# Fitting an antibody Fv to a PPC domain-containing protein

An arginine projected from a helix of the target, a PPC domain-containing protein, and met both chains of the starting antibody Fv at once. A second arginine followed it in sequence, and nearby strands presented a pair of histidines and a patch of small and hydrophobic side chains.

Target sequence: MIVIEIKDADLVEEIRRQAADAGVRNGVIVSLIGAVDRFTVSTMPSADPSADTITAYDLPGEITSAVGDIRNGTVHLHAGFGVEGDRVIGGHLHAATVGHWFARAYVQPVQE

Starting Fv: VH: QITLKESGPTLVKPTQTLTLTCTVSGFDVEFFWLHWIRQPPGKALEWLGVIYVFDRKFYNAAFMSRLTITKDNSKNQVVLTMNNMDPVDTATYYCAREDPYDETITYWGQGTLVTVSS VL: DIQMTQSPSSLSASVGDRVTITCKASQDVRFFLAWYQQKPGKAPKLLIYDGDKRATGVPDRFSGSGYGTDFTFTISSLQPEDIATYFCQQYRSKPLTFGQGTKLEIK

The predicted pose of the binder on its target:
Amino acid sequence: MIVIEIKDADLVEEIRRQAADAGVRNGVIVSLIGAVDRFTVSTMPSADPSADTITAYDLPGEITSAVGDIRNGTVHLHAGFGVEGDRVIGGHLHAATVGHWFARAYVQPVQE
Amino acid sequence: QITLKESGPTLVKPTQTLTLTCTVSGFDVEFFWLHWIRQPPGKALEWLGVIYVFDRKFYNAAFMSRLTITKDNSKNQVVLTMNNMDPVDTATYYCAREDPYDETITYWGQGTLVTVSS
Amino acid sequence: DIQMTQSPSSLSASVGDRVTITCKASQDVRFFLAWYQQKPGKAPKLLIYDGDKRATGVPDRFSGSGYGTDFTFTISSLQPEDIATYFCQQYRSKPLTFGQGTKLEIK
Repeated sequence: MIVIEIKDADLVEEIRRQAADAGVRNGVIVSLIGAVDRFTVSTMPSADPSADTITAYDLPGEITSAVGDIRNGTVHLHAGFGVEGDRVIGGHLHAATVGHWFARAYVQPVQE
Repeated sequence: QITLKESGPTLVKPTQTLTLTCTVSGFDVEFFWLHWIRQPPGKALEWLGVIYVFDRKFYNAAFMSRLTITKDNSKNQVVLTMNNMDPVDTATYYCAREDPYDETITYWGQGTLVTVSS
Repeated sequence: DIQMTQSPSSLSASVGDRVTITCKASQDVRFFLAWYQQKPGKAPKLLIYDGDKRATGVPDRFSGSGYGTDFTFTISSLQPEDIATYFCQQYRSKPLTFGQGTKLEIK
């Protein structure tokens, strides 16, 4: 298992790069903890589920859930963020800025 | 359908400021990562910079002192401004969109020729 | 900055030939390397990314291999429509940097 520390970086980009630096091309994201300053997620429009509705949220968020893996070097991560107003906003995570806070990903390498 | 189109072609004189506008359709510029890349005649492509969501920007250090990239979300445009143009800046300029899943540059504009001469 | 050096700078081959182009990075780029095709007057087209993955809709005759600093691009059986300039690009570190290109011609 590798531990990825994220600060002053994009969450998804940094997971991908640190996993690559550790020689992990395939893995499961076992846990992701921390907080972000802002994030961008996509969801499926009901009229066309093969498309993406992409939304950027300029809101600080606490990471409340994360499900994802690294498959052949590509990070796929679905996440939920607790935001002001006691709501969780989530979807397919495209980007999240880790600036004022930190994040930590625990990645278990898997064999091809 | 995803398209990107650079303004121009443009003729500028040395020392003048270049402004290029990339107009996009098929996606909202607000939510995507847009690059500016140029290709001098017969030479390799040169990366100029990228603008991410929330106006987070990265510039190539070689151009940083005279380069500005901005978004206009209401017009669905990304704008390149480059000060103090020189004949060596003559090139085809491309705007391009990064793929959000793998960090590759997959959608390119057709390019616009910028000529810098006296 | 990471410099990308391609070999050869130009290449002439016959239809059906196996064509090999190499790219050397001045620093370790892991697998963060792409190959592009550029036809005259056109924008670049992504063929290979992450060192060895084909982009969507790219024919099987195009392949890539390598890791770290030494990368290879191969066309297994050259077709007439493959006349173009091919170049590599690293995206491990900013600034993004490109190889100088290999001009491919059919004999």

All structures, and the effect of every mutation, were computed rather than measured. Binder residues carry the prefix H: or L: for the heavy or light chain, target residues carry none, and numbering is sequential along each chain. Each mutant was made from the running best and compared with it.

## CDR-H1 and the target strand

H:F32Y left predicted affinity about the same. H:Phe32 rested against target Ile54, and tyrosine did likewise, with no partner for its added hydroxyl. The starting design remained the running best.

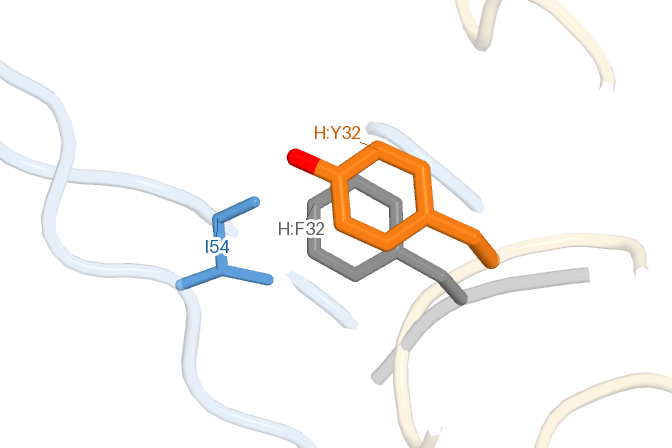
H:F32Y is shown beside target Ile54, with the old side chain in gray, the new one in orange and the target residue in blue. The close-ups each come from a single predicted structure, whose polar contacts are dashed; the discussion ignores those that don't recur across predictions.

H:F31V gave much higher predicted affinity. The phenylalanine had lain across target Ile54, Thr55 and Ala56, whereas valine touched only Ile54. That reduced contact did not explain the gain, although a compact side chain may have let the loop settle more easily against the strand. This mutant became the running best.

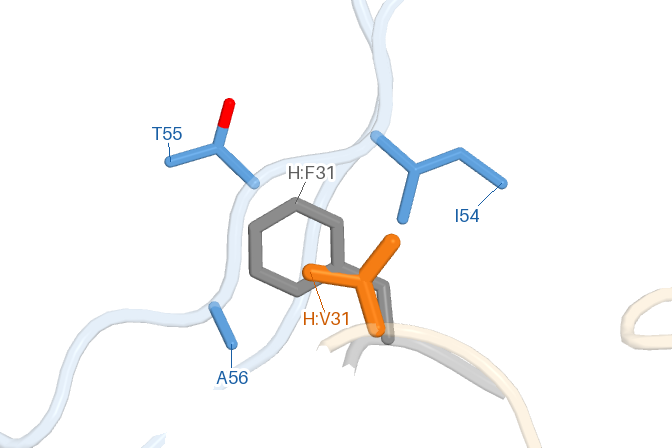
H:F31V is shown against target Ile54, Thr55 and Ala56.

## The light chain against the helix

With L:F32Y, predicted affinity was far lower. L:Phe32, in CDR-L1, had covered Arg16, Arg17 and Ala20 of the target helix, where a ring could lie against the methyl group of alanine and the hydrocarbon stems of the arginines. The mutant could not be placed reliably on the target, suggesting little room for even a hydroxyl.

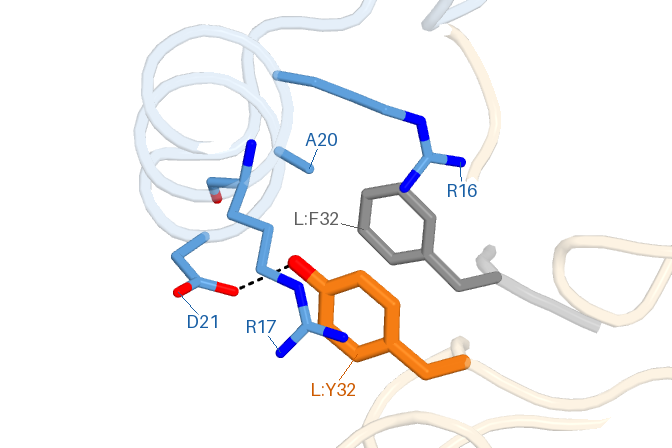
L:F32Y is shown with target Arg16, Arg17, Ala20 and Asp21.

L:R92I, in CDR-L3, lowered predicted affinity sharply. L:Arg92 had formed a salt bridge with target Asp21 and, despite their like charges, had leaned on Arg17 and hydrogen-bonded to it through its own backbone. No dependable complex emerged with isoleucine. Losing a polar partner for Asp21 may have cost more than relieving the repulsion could repay.

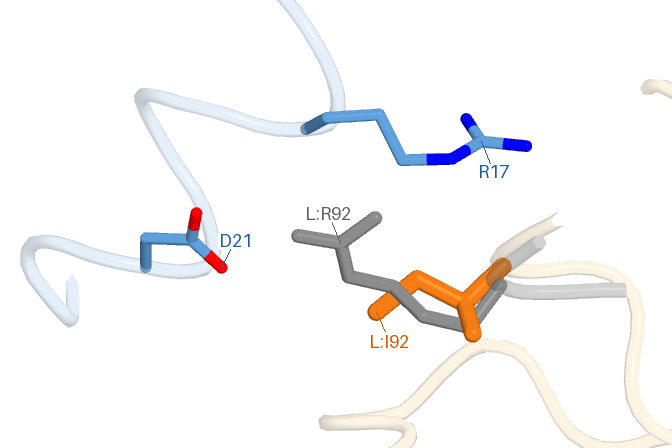
L:R92I is laid onto the earlier design's pose beside target Arg17 and Asp21.

Predicted affinity was much lower for L:F32K. The mutation replaced the ring over Arg16, Arg17 and Ala20 with a flexible, positively charged chain, and the binding geometry became uncertain. Repulsion from the arginines plausibly compounded the loss of a flat surface.

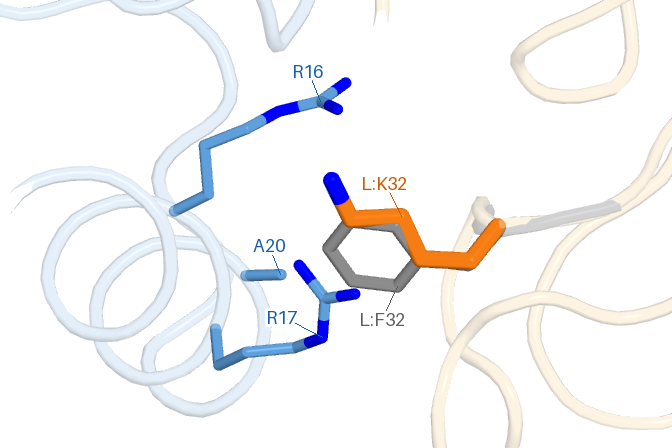
L:F32K is shown near target Arg16, Arg17 and Ala20.

The double mutant H:V53Y/L:F32W had far lower predicted affinity. It enlarged both H:Val53, which touched target Ala56 from CDR-H2, and the light-chain ring on the helix. No convincing arrangement was found, and crowding at either site could have been responsible. The running best still carried H:F31V alone.

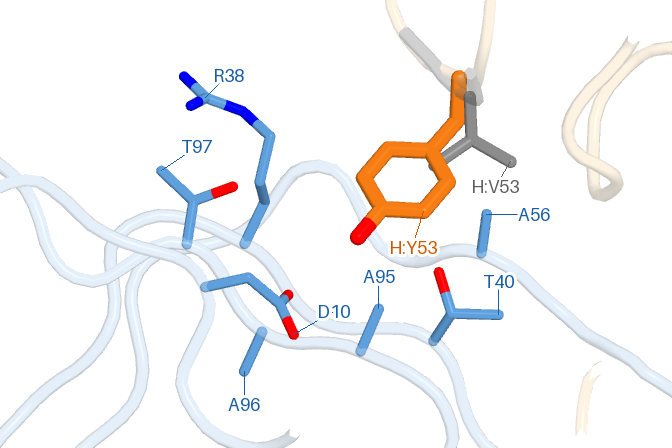
H:V53Y is laid onto the earlier design's pose among target residues including Arg38, Thr40, Ala56 and Ala95.

## Polar contacts around Arg16 and Glu13

H:D102A/L:D50Y made predicted affinity much lower. In CDR-H3, the backbone of H:Asp102 had hydrogen-bonded to target Arg16. In CDR-L2, L:Asp50 had formed a salt bridge with that arginine and a backbone hydrogen bond to Arg25. The mutant had no well-defined placement, perhaps because negative charge had been stripped from beside a basic patch, but the two mutations could not be judged separately.

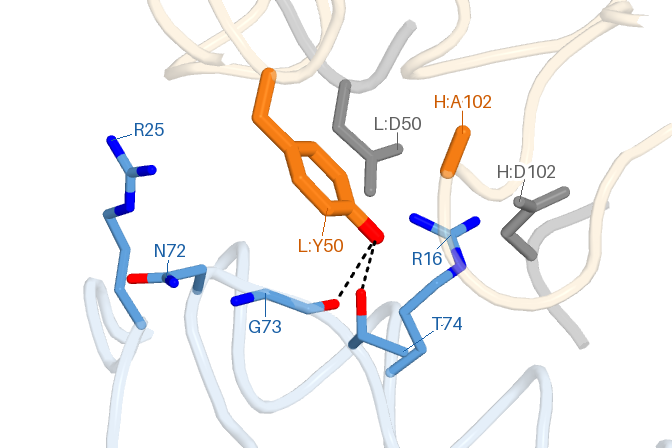
H:D102A/L:D50Y is shown with target Arg16, Arg25, Asn72, Gly73 and Thr74.

For the single mutation H:D102G, predicted affinity was far lower. The hydrogen bond to Arg16 disappeared, glycine made no lasting contact, and nearby H:Pro100 no longer rested on target His94. Because the lost bond had come from the backbone, the harm may have been indirect, through a more flexible loop or the missing negative charge.

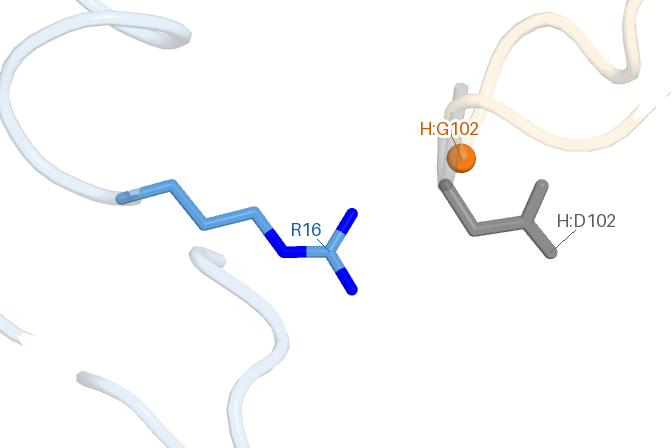
H:D102G is shown beside target Arg16.

H:Y52H, in CDR-H2, made no appreciable difference to predicted affinity. Tyrosine had only grazed target Glu13, and histidine just brushed Ala95. Neither ring appeared to contribute much in this setting, and the mutation was not kept.

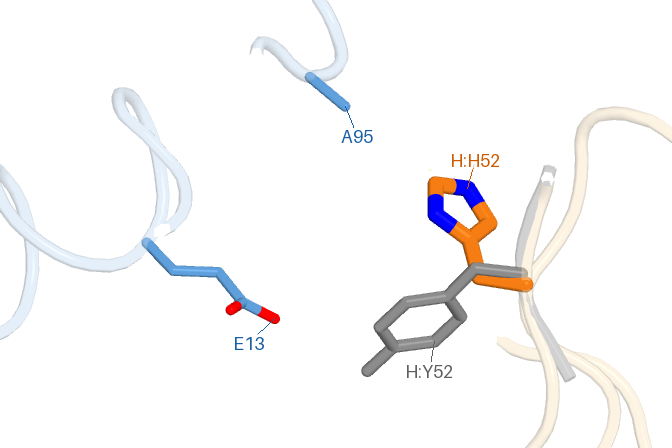
H:Y52H is shown with target Glu13 and Ala95.

L:K53S led to much lower predicted affinity. Although close to the positive charge of Arg16, this CDR-L2 lysine had lain along target Asn72 and hydrogen-bonded to its backbone and to Thr74. Serine kept none of these contacts, probably because it was too short to span the gap.

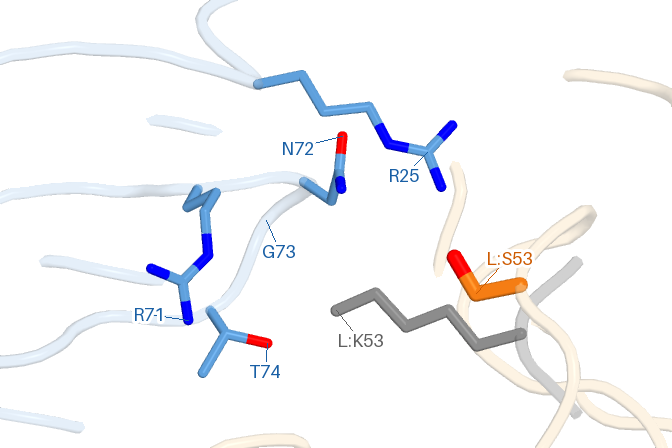
L:K53S is shown with target Arg25 and the stretch from Arg71 to Thr74.

Predicted affinity fell steeply with L:D50F. The new ring found contacts with target Asn72 and Thr74, but the salt bridge to Arg16 and the backbone hydrogen bond to Arg25 were gone, as was the bond from H:Asp102 to Arg16. Even with new heavy-chain contacts elsewhere, nonpolar surface apparently could not replace a charge partner for the arginine. The running best was unchanged.

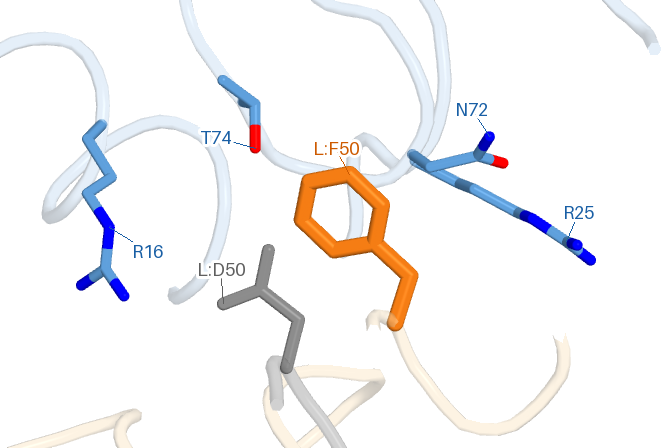
L:D50F is shown among target Arg16, Arg25, Asn72 and Thr74.

## Aromatic contacts and the histidine pair

H:F54H/L:F31Q showed far lower predicted affinity. H:Phe54 of CDR-H2 had nestled among target Arg38, Ala56, Tyr57 and Asp58, while L:Phe31 of CDR-L1 had covered Ala20, Arg25 and Gly73. With both made more polar, the Fv could not be positioned with confidence. Loss of hydrophobic contact was a likely cause, though neither mutation could be singled out.

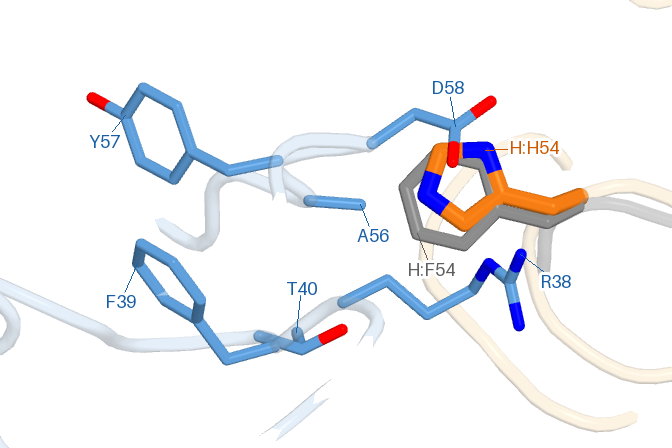
H:F54H is laid onto the earlier design's pose near target residues including Arg38, Ala56, Tyr57 and Asp58.

H:Y101D/L:R92Y raised predicted affinity. H:Tyr101, in CDR-H3, had lain against target His92 and His94 and hydrogen-bonded to target Asp52; aspartate instead formed hydrogen bonds with the histidines. L:Tyr92 preserved the contacts with Arg17, removed the like charge and replaced the salt bridge to Asp21 with a hydrogen bond, which isoleucine could not have offered. Either mutation might have produced the gain, and both entered the running best.

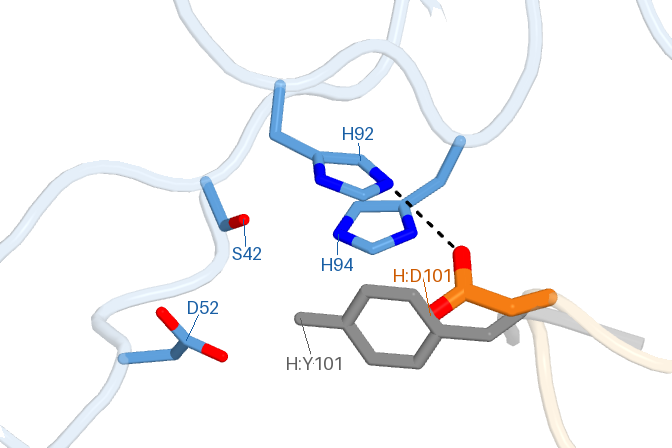
H:Y101D is shown with target Ser42, Asp52, His92 and His94.

With L:F32M, predicted affinity was lower. Methionine still lay against Arg16 and Arg17 but lost the contact with Ala20. Together with the tyrosine and lysine mutants, this suggested that the helix favored a flat, nonpolar side chain of just the size of phenylalanine, which was retained.

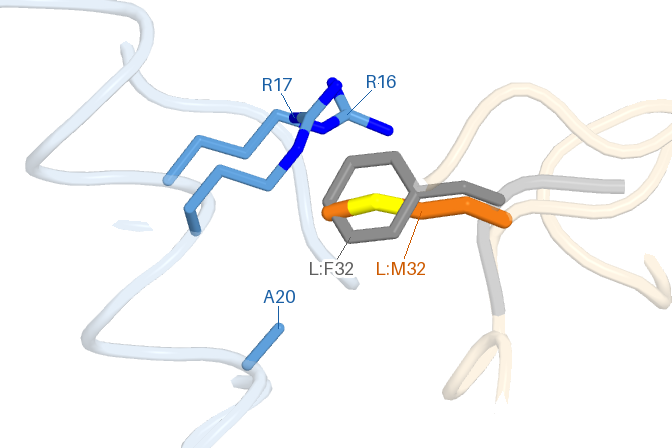
L:F32M is shown against target Arg16, Arg17 and Ala20.

Predicted affinity was higher after H:D101T. Threonine gave up the hydrogen bonds to the histidines and simply rested against His94. Elsewhere, H:Glu30 came into contact with target Ala56, H:Val31 with Thr40 and H:Trp33 with Asp10, so a small neutral residue may have let the heavy chain sit more snugly. The backbone bond from H:Asp102 to Arg16 was lost, implying that this bond alone did not explain the earlier glycine result. The mutant became the running best.

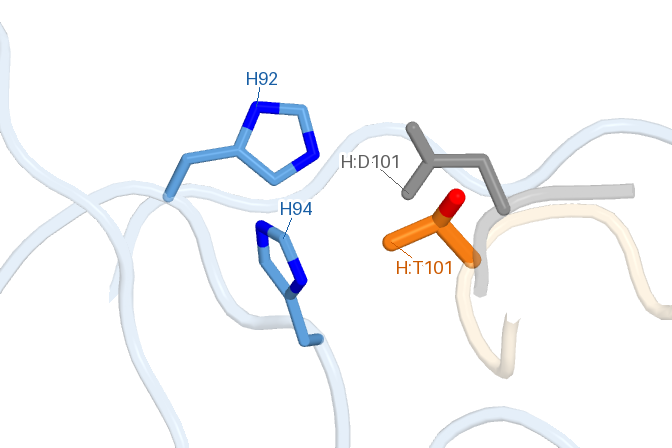
H:D101T is shown beside target His92 and His94.

L:F31E resulted in much lower predicted affinity. Glutamate formed a salt bridge with target Arg25 but gave up the ring's broad contact with Ala20, Arg25 and Gly73. The newly acquired CDR-H1 contacts also vanished, although the bond from H:Asp102 to Arg16 returned. Covering this surface seemed to matter more than pairing with its charge, and the mutation was discarded.

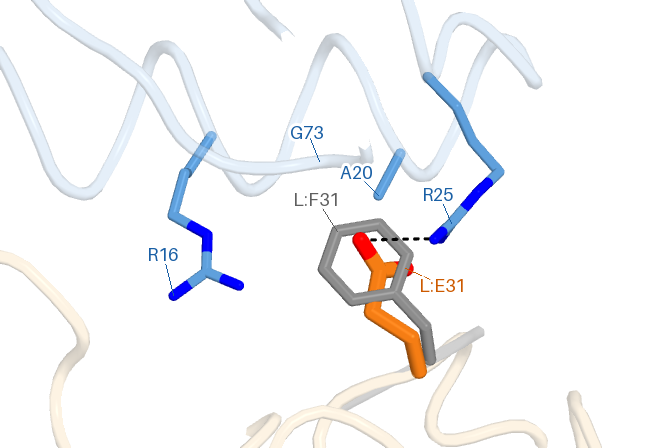
L:F31E is shown with target Arg16, Ala20, Arg25 and Gly73.

## The whole interface

The best design overall differed from the start by H:F31V/H:Y101T/L:R92Y. Its predicted affinity was far higher than that of the starting Fv, and its interface was modelled with confidence.

Final Fv: VH: QITLKESGPTLVKPTQTLTLTCTVSGFDVEVFWLHWIRQPPGKALEWLGVIYVFDRKFYNAAFMSRLTITKDNSKNQVVLTMNNMDPVDTATYYCAREDPTDETITYWGQGTLVTVSS VL: DIQMTQSPSSLSASVGDRVTITCKASQDVRFFLAWYQQKPGKAPKLLIYDGDKRATGVPDRFSGSGYGTDFTFTISSLQPEDIATYFCQQYYSKPLTFGQGTKLEIK

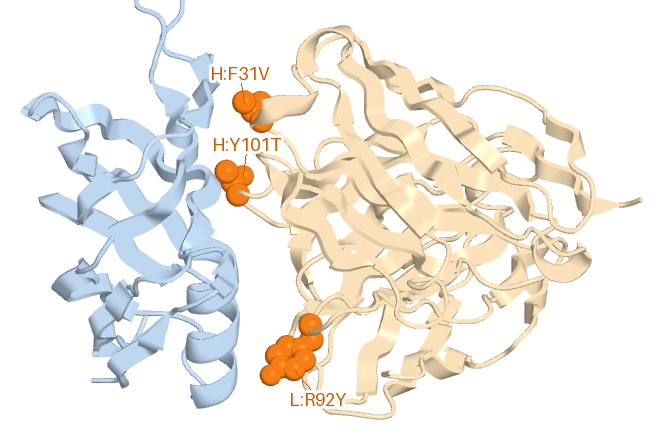
The final complex is shown with the target in pale blue, the binder in pale orange and the side chains that differ from the start as orange spheres.

Along the target helix and its neighboring loops, the predictions favored phenylalanines at L:31 and L:32, an aspartate at L:50 to pair with Arg16, and a long hydrogen-bond donor, lysine, at L:53 to reach Asn72 and Thr74. They also favored keeping H:Asp102. Position L:92 suited a side chain able to lie along Arg17 while offering a polar group to Asp21, although tyrosine was never tested there in isolation.

On the strands, the predictions favored compact, uncharged side chains: valine at H:31 and threonine at H:101. H:Phe54 provided broad contact there, but was changed only in a double mutant. The salt bridges from H:Glu103 to Arg16 and Arg17 persisted and went untested.

The changes to avoid, by these predictions, were removing the aspartates near Arg16, shortening L:Lys53, placing isoleucine at L:92, and replacing either CDR-L1 phenylalanine, even with a close relative at L:32 or for the sake of a new salt bridge at L:31.